The target is a selenoprotein W-related protein from Alicyclobacillus, possibly a single domain of it: MADGVSLRIEYCTSCGFLSVAMRVAEELLNRYRSGIAKLVFVPHFGDGSFDVYLDDECIFSKHEQGRFPERMEICEILEPYIRLI

The starting binder is a nanobody (VHH): QVQLQESGGGLVQAGGSLRLSCAASGSISRFNVIGWYRQAPGKQRELVAAILRLGNTAYANSVKGRFTISRDNAANTVYLQMNSLKPEDTAVYYCNVLGYSSSSGRLDYWGQGTQVTVSS

Modelled complex:
């Protein structure tokens, strides 16, 4: 039995990205409750970052994608993976 | 629009190996999840392996230790190495890519499938 996944959201708090980080967290926790072992927030300053990690592997980067995650997008990325573990 | 074509299936004796390939008509580096599914006669399609954009993998318990998913972004190709094959692995195998576009929403493309038949 899997112990659930570890997620981390790193976000530029000085840029005002906290609200997006909280939206993504709420989506994940509402959908996957017991499937998430921990969810870690790492504030950044001045760097414009917004990144989501699964087990220390980056699964979404604002820098790479040129945008924030859309509503439920992180959940859609994780769904097939979480189904297997 | 991306089109996917599976290959590498066929008839193999139990205990044997096959490598499936899924060739894409365009870039796969932008898709966040790529999966291999299989469907045996009379059964529902099931996910057997997944790989995320940056390489994290997961496997169904029935194939762990025997199957390995990988990707080659430069070749726009995803692989499934299947070792120690068993008759219960007999199925049509499909690849799937999943991503998101702000203009089109969820992007979900499937190949046509390749038959794998494992004889005892």
């Amino acid at each position: 039995m899997a112990d659930g996944v570890s997620l981390r959201i790193e976000y530029c708090t000085s840029c005002g990205f906290l609200s997006v980080a909280m939206r993504v967290a709420e989506e994940l926790l509402n959908r996957y409750r017991s499937g998430i072992a921990k969810l870690v927030f790492v504030p950044h300053f001045g760097d414009g970052s917004f990144d989501v990690y699964l087990d220390d592997e980056c699964i979404f980067s604002k820098h790479e994608q040129g945008r924030f995650p859309e509503r439920m997008e992180i959940c859609e990325i994780l769904e097939p993976y979480i189904r297997l573990i | 629009q991306v089109q996917l074509q599976e290959s590498g299936g066929g008839l193999v004796q139990a205990g044997g190996s096959l490598r499936l390939s899924c060739a894409a008509s365009g870039s796969i580096s932008r898709f966040n999840v790529i999966g291999w599914y299989r469907q045996a006669p009379g059964k529902q399609r099931e996910l057997v392996a997944a790989i995320l954009r940056l390489g994290n993998t997961a496997y169904a318990n029935s194939v762990k230790g025997r199957f390995t998913i990988s990707r080659d972004n430069a070749a726009n190709t995803v692989y499934l190495q299947m070792n120690s094959l068993k008759p219960e692995d007999t199925a049509v195998y499909y690849c799937n890519v999943l991503g998101y576009s702000s203009s089109s929403g969820r992007l979900d493309y499937w190949g046509q499938g390749t038959q794998v038949t494992v004889s005892s």

The site spans the target's helical residues E64, Q65, E73, E76, I77, P80, Y81 and L84, strand residues such as E57 and I59, and loop residues D55 and R67. Numbering is sequential along each chain, with no antibody scheme. Mutations are always in the binder, and the residues they contact are the target's. All structures and binding effects here are model predictions, not experimental findings.

Q: In CDR2, A58 rests against the target's Y81 and L84. Does A58V favour or disfavour complex formation?

A: It is predicted to disfavour it, relative to the starting design. The mutant has no reliable placement on the target; perhaps branched valine crowds a spot suited to a methyl group.

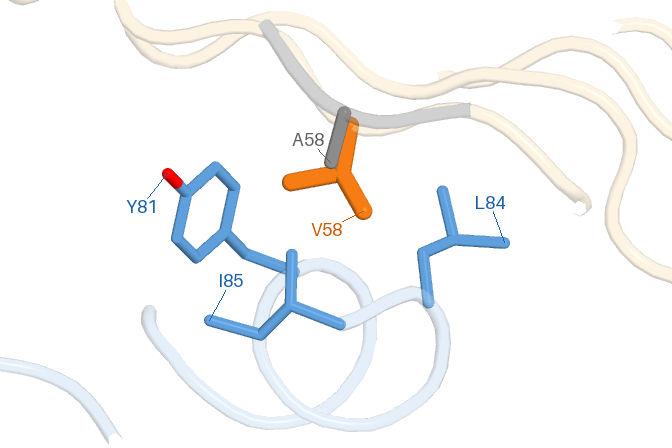
A58V overlaid on the earlier pose near Y81, L84 and I85, with the old side chain gray, the new one orange and target residues blue. Throughout, dashed lines are the polar contacts of just the one model drawn; the text goes by what most predictions agree on, which may be fewer bonds.

Q: R53 in CDR2 forms a salt bridge with E64. Will R53N let the binder engage the target more strongly?

A: No, about as strongly, by prediction. N53 only grazes Q65, while binder L52 gains contact with I59. The bridge seems dispensable, and the starting design stays.

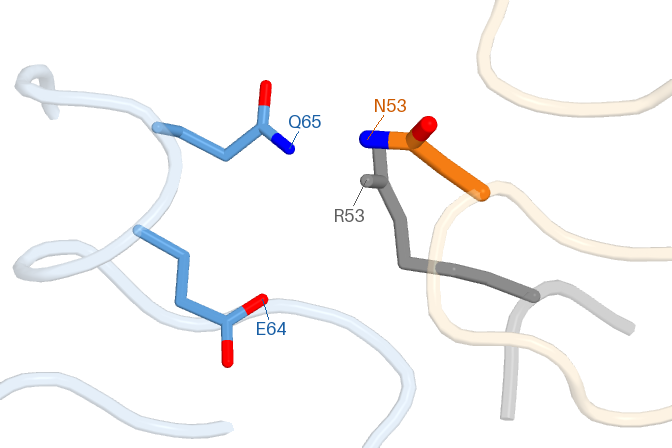
R53N beside target E64 and Q65.

Q: R106 in CDR3 forms a salt bridge with E76. How does R106V affect binding?

A: Very unfavourably: predicted binding suffers greatly, and no dependable pose emerges. Short, uncharged valine cannot pair with glutamate, which likely explains the loss.

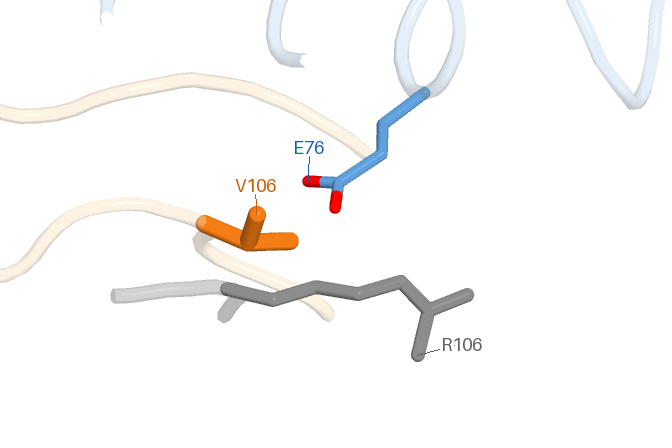
R106V beside target E76.

Q: Is R106H, at the same bridge to E76, a weaker or stronger partner?

A: Weaker, the model suggests. H106 hardly reaches E76. Histidine is shorter than arginine and mostly neutral, so it probably makes a poor substitute.

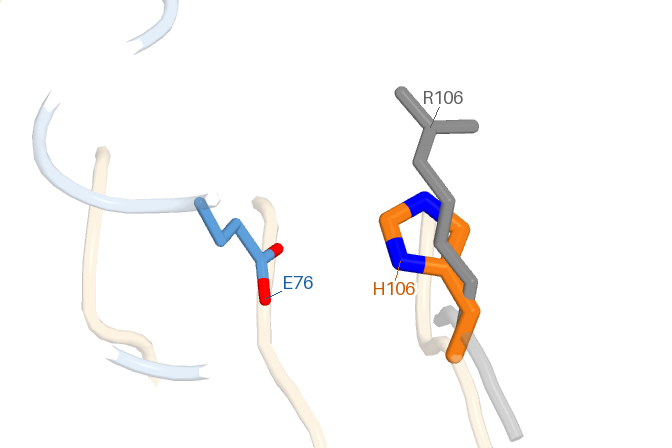
R106H near target E76, with the old binder overlaid on the new pose.

Q: Does A58P, at the contact with Y81 and L84, favour or disfavour the complex?

A: It disfavours it in the model, leaving the pose uncertain. Proline adds bulk and removes a backbone hydrogen-bond donor, and either might disturb this spot.

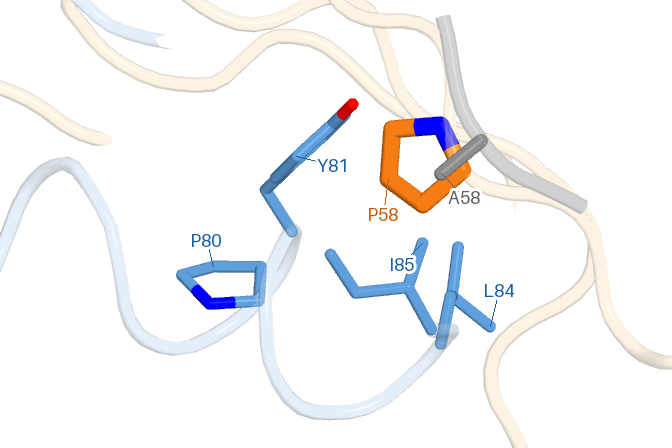
A58P overlaid on the earlier pose near target P80, Y81, L84 and I85.

Q: Will A58M, a long, flexible side chain facing Y81 and L84, strengthen engagement?

A: No, predicted engagement weakens. The binder adopts a different pose, with M58 against I77, P80 and Y81, suggesting that the original arrangement lacks room for it.

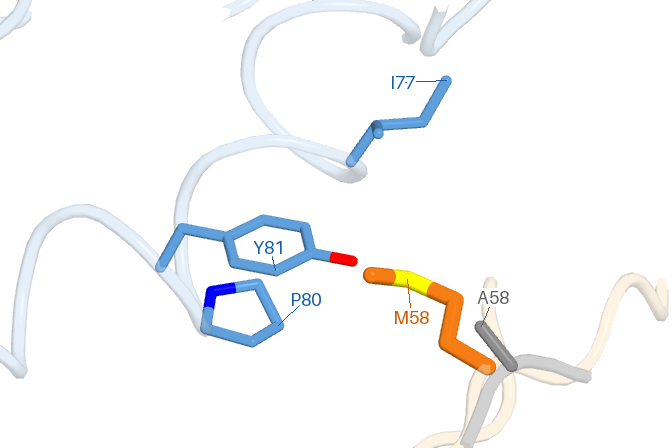
A58M near target I77, P80 and Y81, with the old binder overlaid on the new pose.

Q: Y100 in CDR3 lies against E70 and E73. What is the effect of Y100N?

A: Favourable: predicted binding improves, making this the best design so far. N100 hydrogen-bonds to E73 and contacts F60 and Q65. Binder A50 gains contact with Y81, L52 with E57, and the S101 backbone bonds to R67. Replacing tyrosine may let the loop settle better.

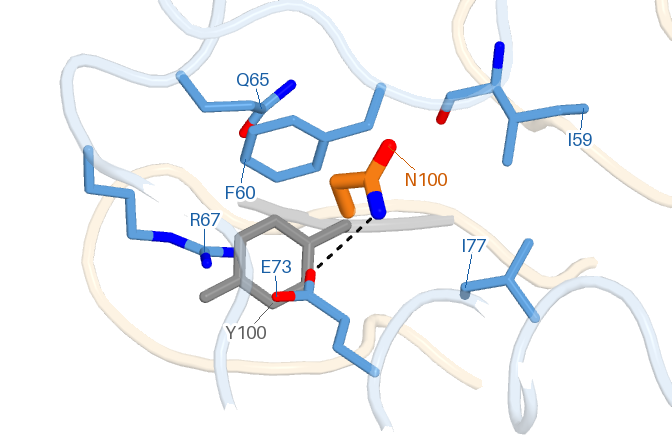
Y100N near target F60, Q65, R67 and E73, with the old binder overlaid on the new pose.

Q: A58 touches Y81 and L84, N100 meets F60, Q65 and E73, and the S101 backbone bonds to R67. Is A58F+N100Y+S101W a weaker or stronger partner?

A: Much weaker than the best design so far, by prediction, with no trustworthy pose. Enlarging A58 and restoring tyrosine both look costly from earlier mutants, but their shares, and tryptophan's, cannot be separated.

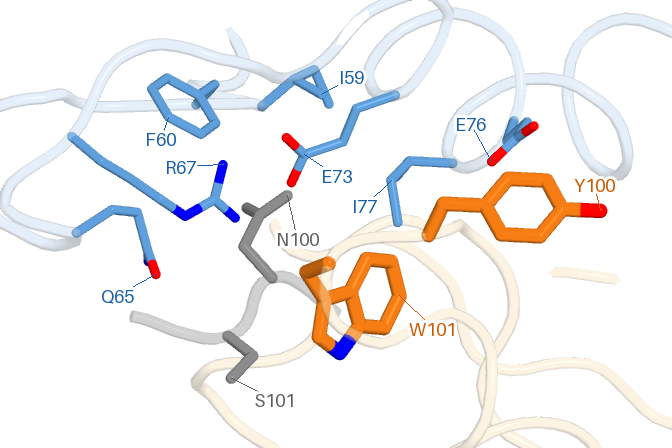
N100Y and S101W overlaid on the earlier pose near target F60, Q65, R67 and E73.

Q: N56 in CDR2 hydrogen-bonds to E57 and leans on Y81. Does N56R favour or disfavour the complex?

A: It is computed to disfavour it. R56 forms a salt bridge with D55, bonds to Y81 and touches target L54, but the E57 bond goes. Binder A50, L98 and N100 also lose contacts with Y81, P80 and Q65, respectively. The longer side chain may unsettle the fit.

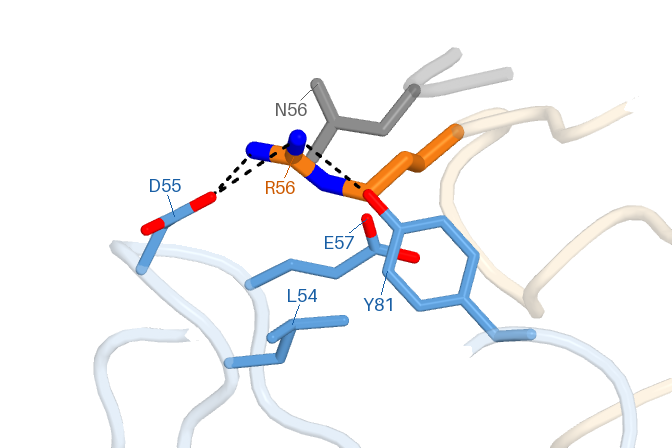
N56R among target L54, D55, E57 and Y81.

Q: Binder L54 in CDR2 rests on E57 and bonds to it through the backbone. Will L54G strengthen engagement?

A: No, modelled engagement is about the same, so it is not adopted here. G54 keeps the backbone bond, suggesting that leucine adds little. Binder N100 packs against E73 instead of Q65, and S102 loses a backbone bond to Q65.

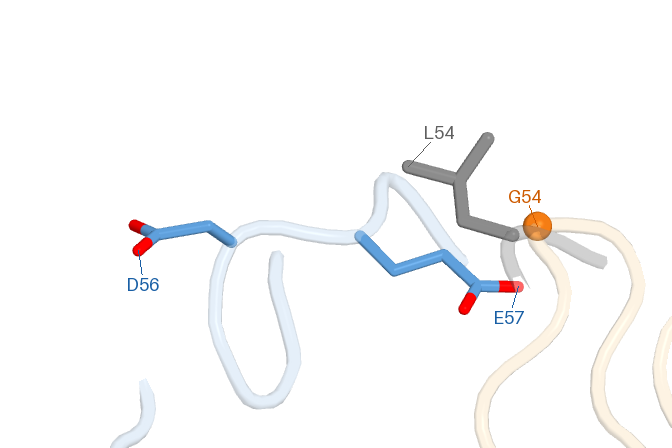
L54G beside target D56 and E57.

Q: T57 in CDR2 grazes Y81; in CDR3, the G105 backbone bonds to R67, and R106 pairs with E76 and touches I77. What does T57I+G105Y+R106T do to binding?

A: Predicted binding suffers badly, and the pose becomes unreliable. Losing arginine is a plausible cause, given the other mutants at 106, though the accompanying mutations may contribute.

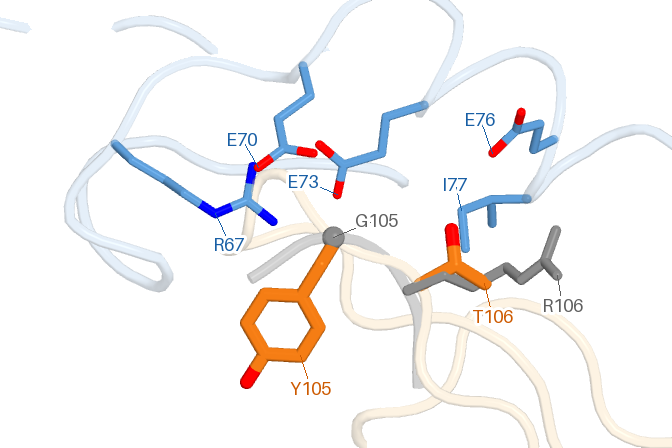
R106T and G105Y overlaid on the earlier pose near target R67, E73, E76 and I77.

Q: S104 in CDR3 only brushes E70. Is S104P a weaker or stronger partner?

A: Far weaker, the model indicates, with no convincing placement. So faint a contact does not explain this; proline may restrict the loop's shape.

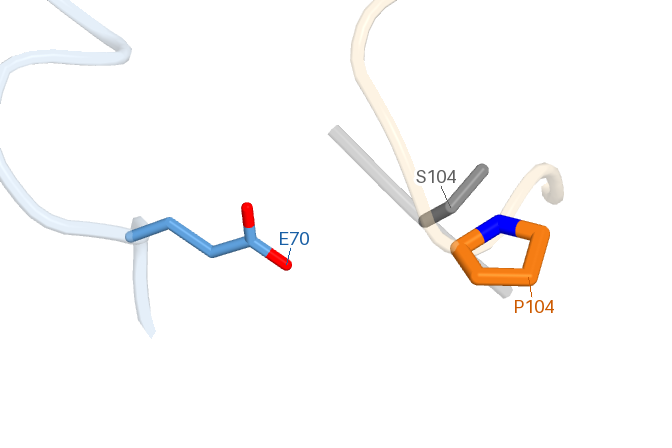
S104P overlaid on the earlier pose near target E70.

Q: The R53 backbone now bonds to E57, Y59 in CDR2 grazes L84, and S104 brushes E70. Does R53N+Y59Q+S104D favour or disfavour the complex?

A: Neither; predicted formation is about unchanged, and the best design so far stays. N53 and Q59 keep those contacts, while D104 makes no steady one. Binder N100 gains I77, and S102 loses its bond to Q65. These three side chains seem peripheral.

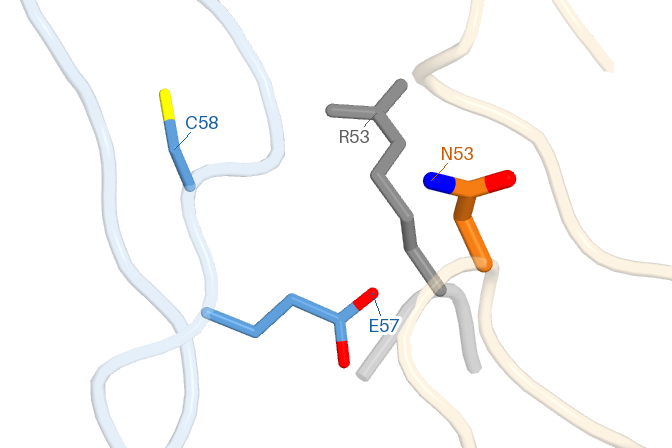
R53N beside target E57 and C58.

Q: A50 in CDR2 touches Y81, binder L54 meets E57, and L98 in CDR3 touches P80. Will A50N+L54W+L98Y strengthen engagement?

A: No, predicted engagement is far weaker, and the model cannot place the binder with confidence. All three side chains grow, so crowding is plausible, but none can be singled out.

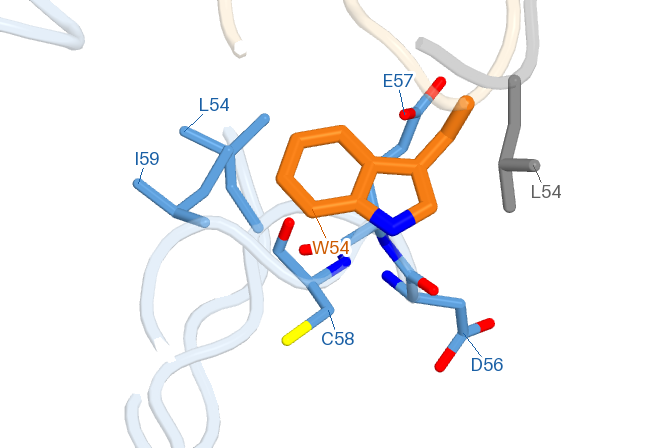
L54W overlaid on the earlier pose near target D56, E57, C58 and I59.

Q: A58 still lies against Y81 and L84. How does A58L affect binding?

A: Very unfavourably in the model, with no settled pose. Leucine suits these nonpolar neighbours chemically, so size is the likely obstacle, as with the other replacements here.

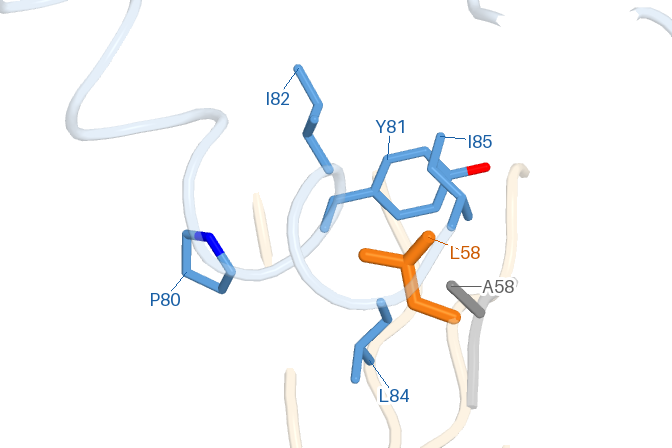
A58L overlaid on the earlier pose near target P80, Y81, L84 and I85.

Q: R30 in CDR1 has no steady contact, binder L54 meets E57, and N100 meets F60, Q65 and E73. Is R30S+L54G+N100F a weaker or stronger partner?

A: Much stronger, by prediction, and it becomes the best design so far. F100 lies against E73, E76 and I77, G54 keeps its backbone bond, and S30 makes no steady contact. Binder N56 adds packing and a backbone bond with E57, A50 moves from Y81 to P80, L98 leaves P80, and S101 loses its bond to R67.

Phenylalanine, lacking tyrosine's hydroxyl, may sit better against I77 and the glutamates' carbon chains. L54G alone was neutral, but N100F is never tested alone, so its role remains an inference.

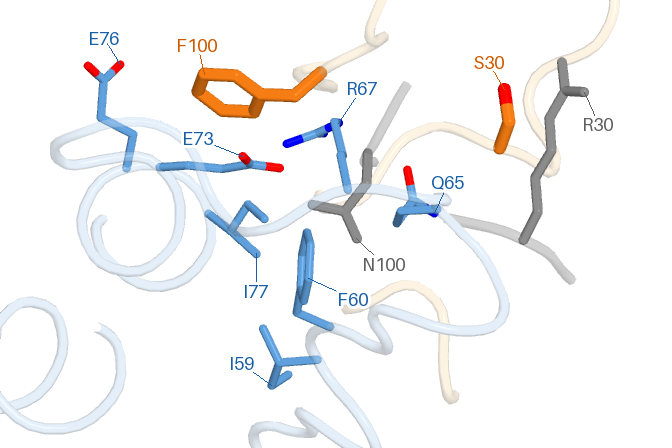
N100F and R30S, with target residues including E73, E76 and I77.

Q: L98 now rests against E76. Does L98E favour or disfavour the complex?

A: It strongly disfavours it in the model. E98 scarcely touches E76 and P80, probably because like charges repel. Binder N32 gains a bond to E73 and L52 shifts from E57 to I59 and I77, while A50 loses P80 and G54 its bond to E57.

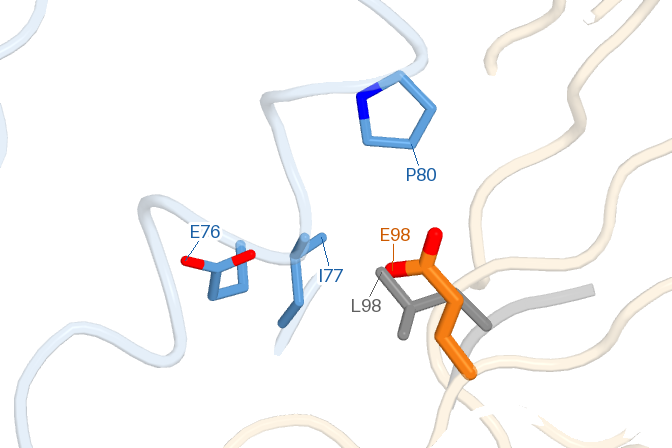
L98E near target E76, I77 and P80.

Q: N56 bonds to E57 through side chain and backbone, and rests against E57 and Y81. Will N56L strengthen engagement?

A: No, predicted engagement falls sharply. L56 touches target L54, E57 and Y81, but the hydrogen bonds vanish, which is the likely cause. Binder R53 trades its E64 bridge for a bond to Q65, the F100 backbone bonds to R67, and A50 and L52 lose contacts with P80 and E57.

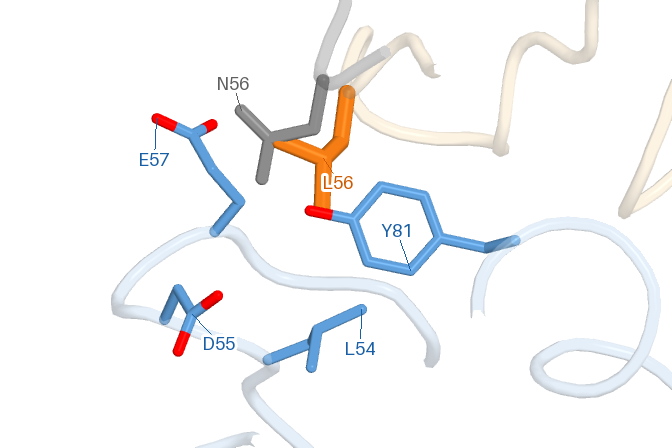
N56L among target L54, D55, E57 and Y81.

The best design overall carries R30S+L54G+Y100F relative to the start and is predicted to bind far better, with a confidently modelled interface: QVQLQESGGGLVQAGGSLRLSCAASGSISSFNVIGWYRQAPGKQRELVAAILRGGNTAYANSVKGRFTISRDNAANTVYLQMNSLKPEDTAVYYCNVLGFSSSSGRLDYWGQGTQVTVSS

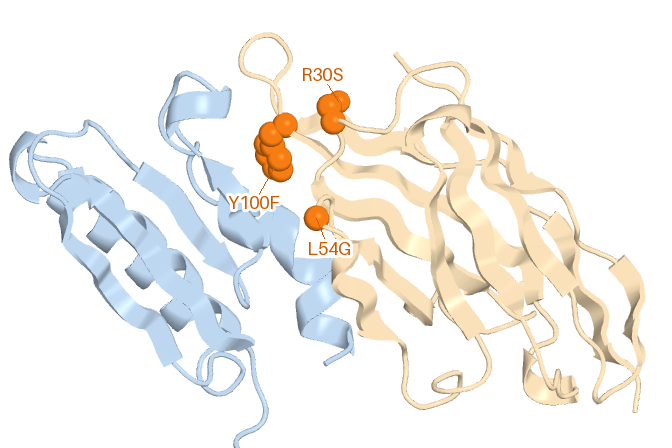
The final complex, with the target pale blue, the binder pale orange and side chains that differ from the start as orange spheres.

Q: What does this target want from a binder?

A: The predictions favour close, mostly nonpolar packing over the target's I77, P80, Y81 and L84, supplied by binder N32, V33, L47, A50, L52 and a small alanine at 58. Along the acidic part of that helix, they favour arginine at 106 to pair with E76, leucine at 98 beside it, and phenylalanine at 100, as seen in the best combination. At the target's E57, they favour asparagine at 56 for hydrogen bonding, while glycine suffices at 54. The salt bridge from binder R53 appears optional.

The predictions argue against anything larger than alanine at 58, losing the arginine at 106, an acid at 98, proline at 104, and arginine or leucine at 56.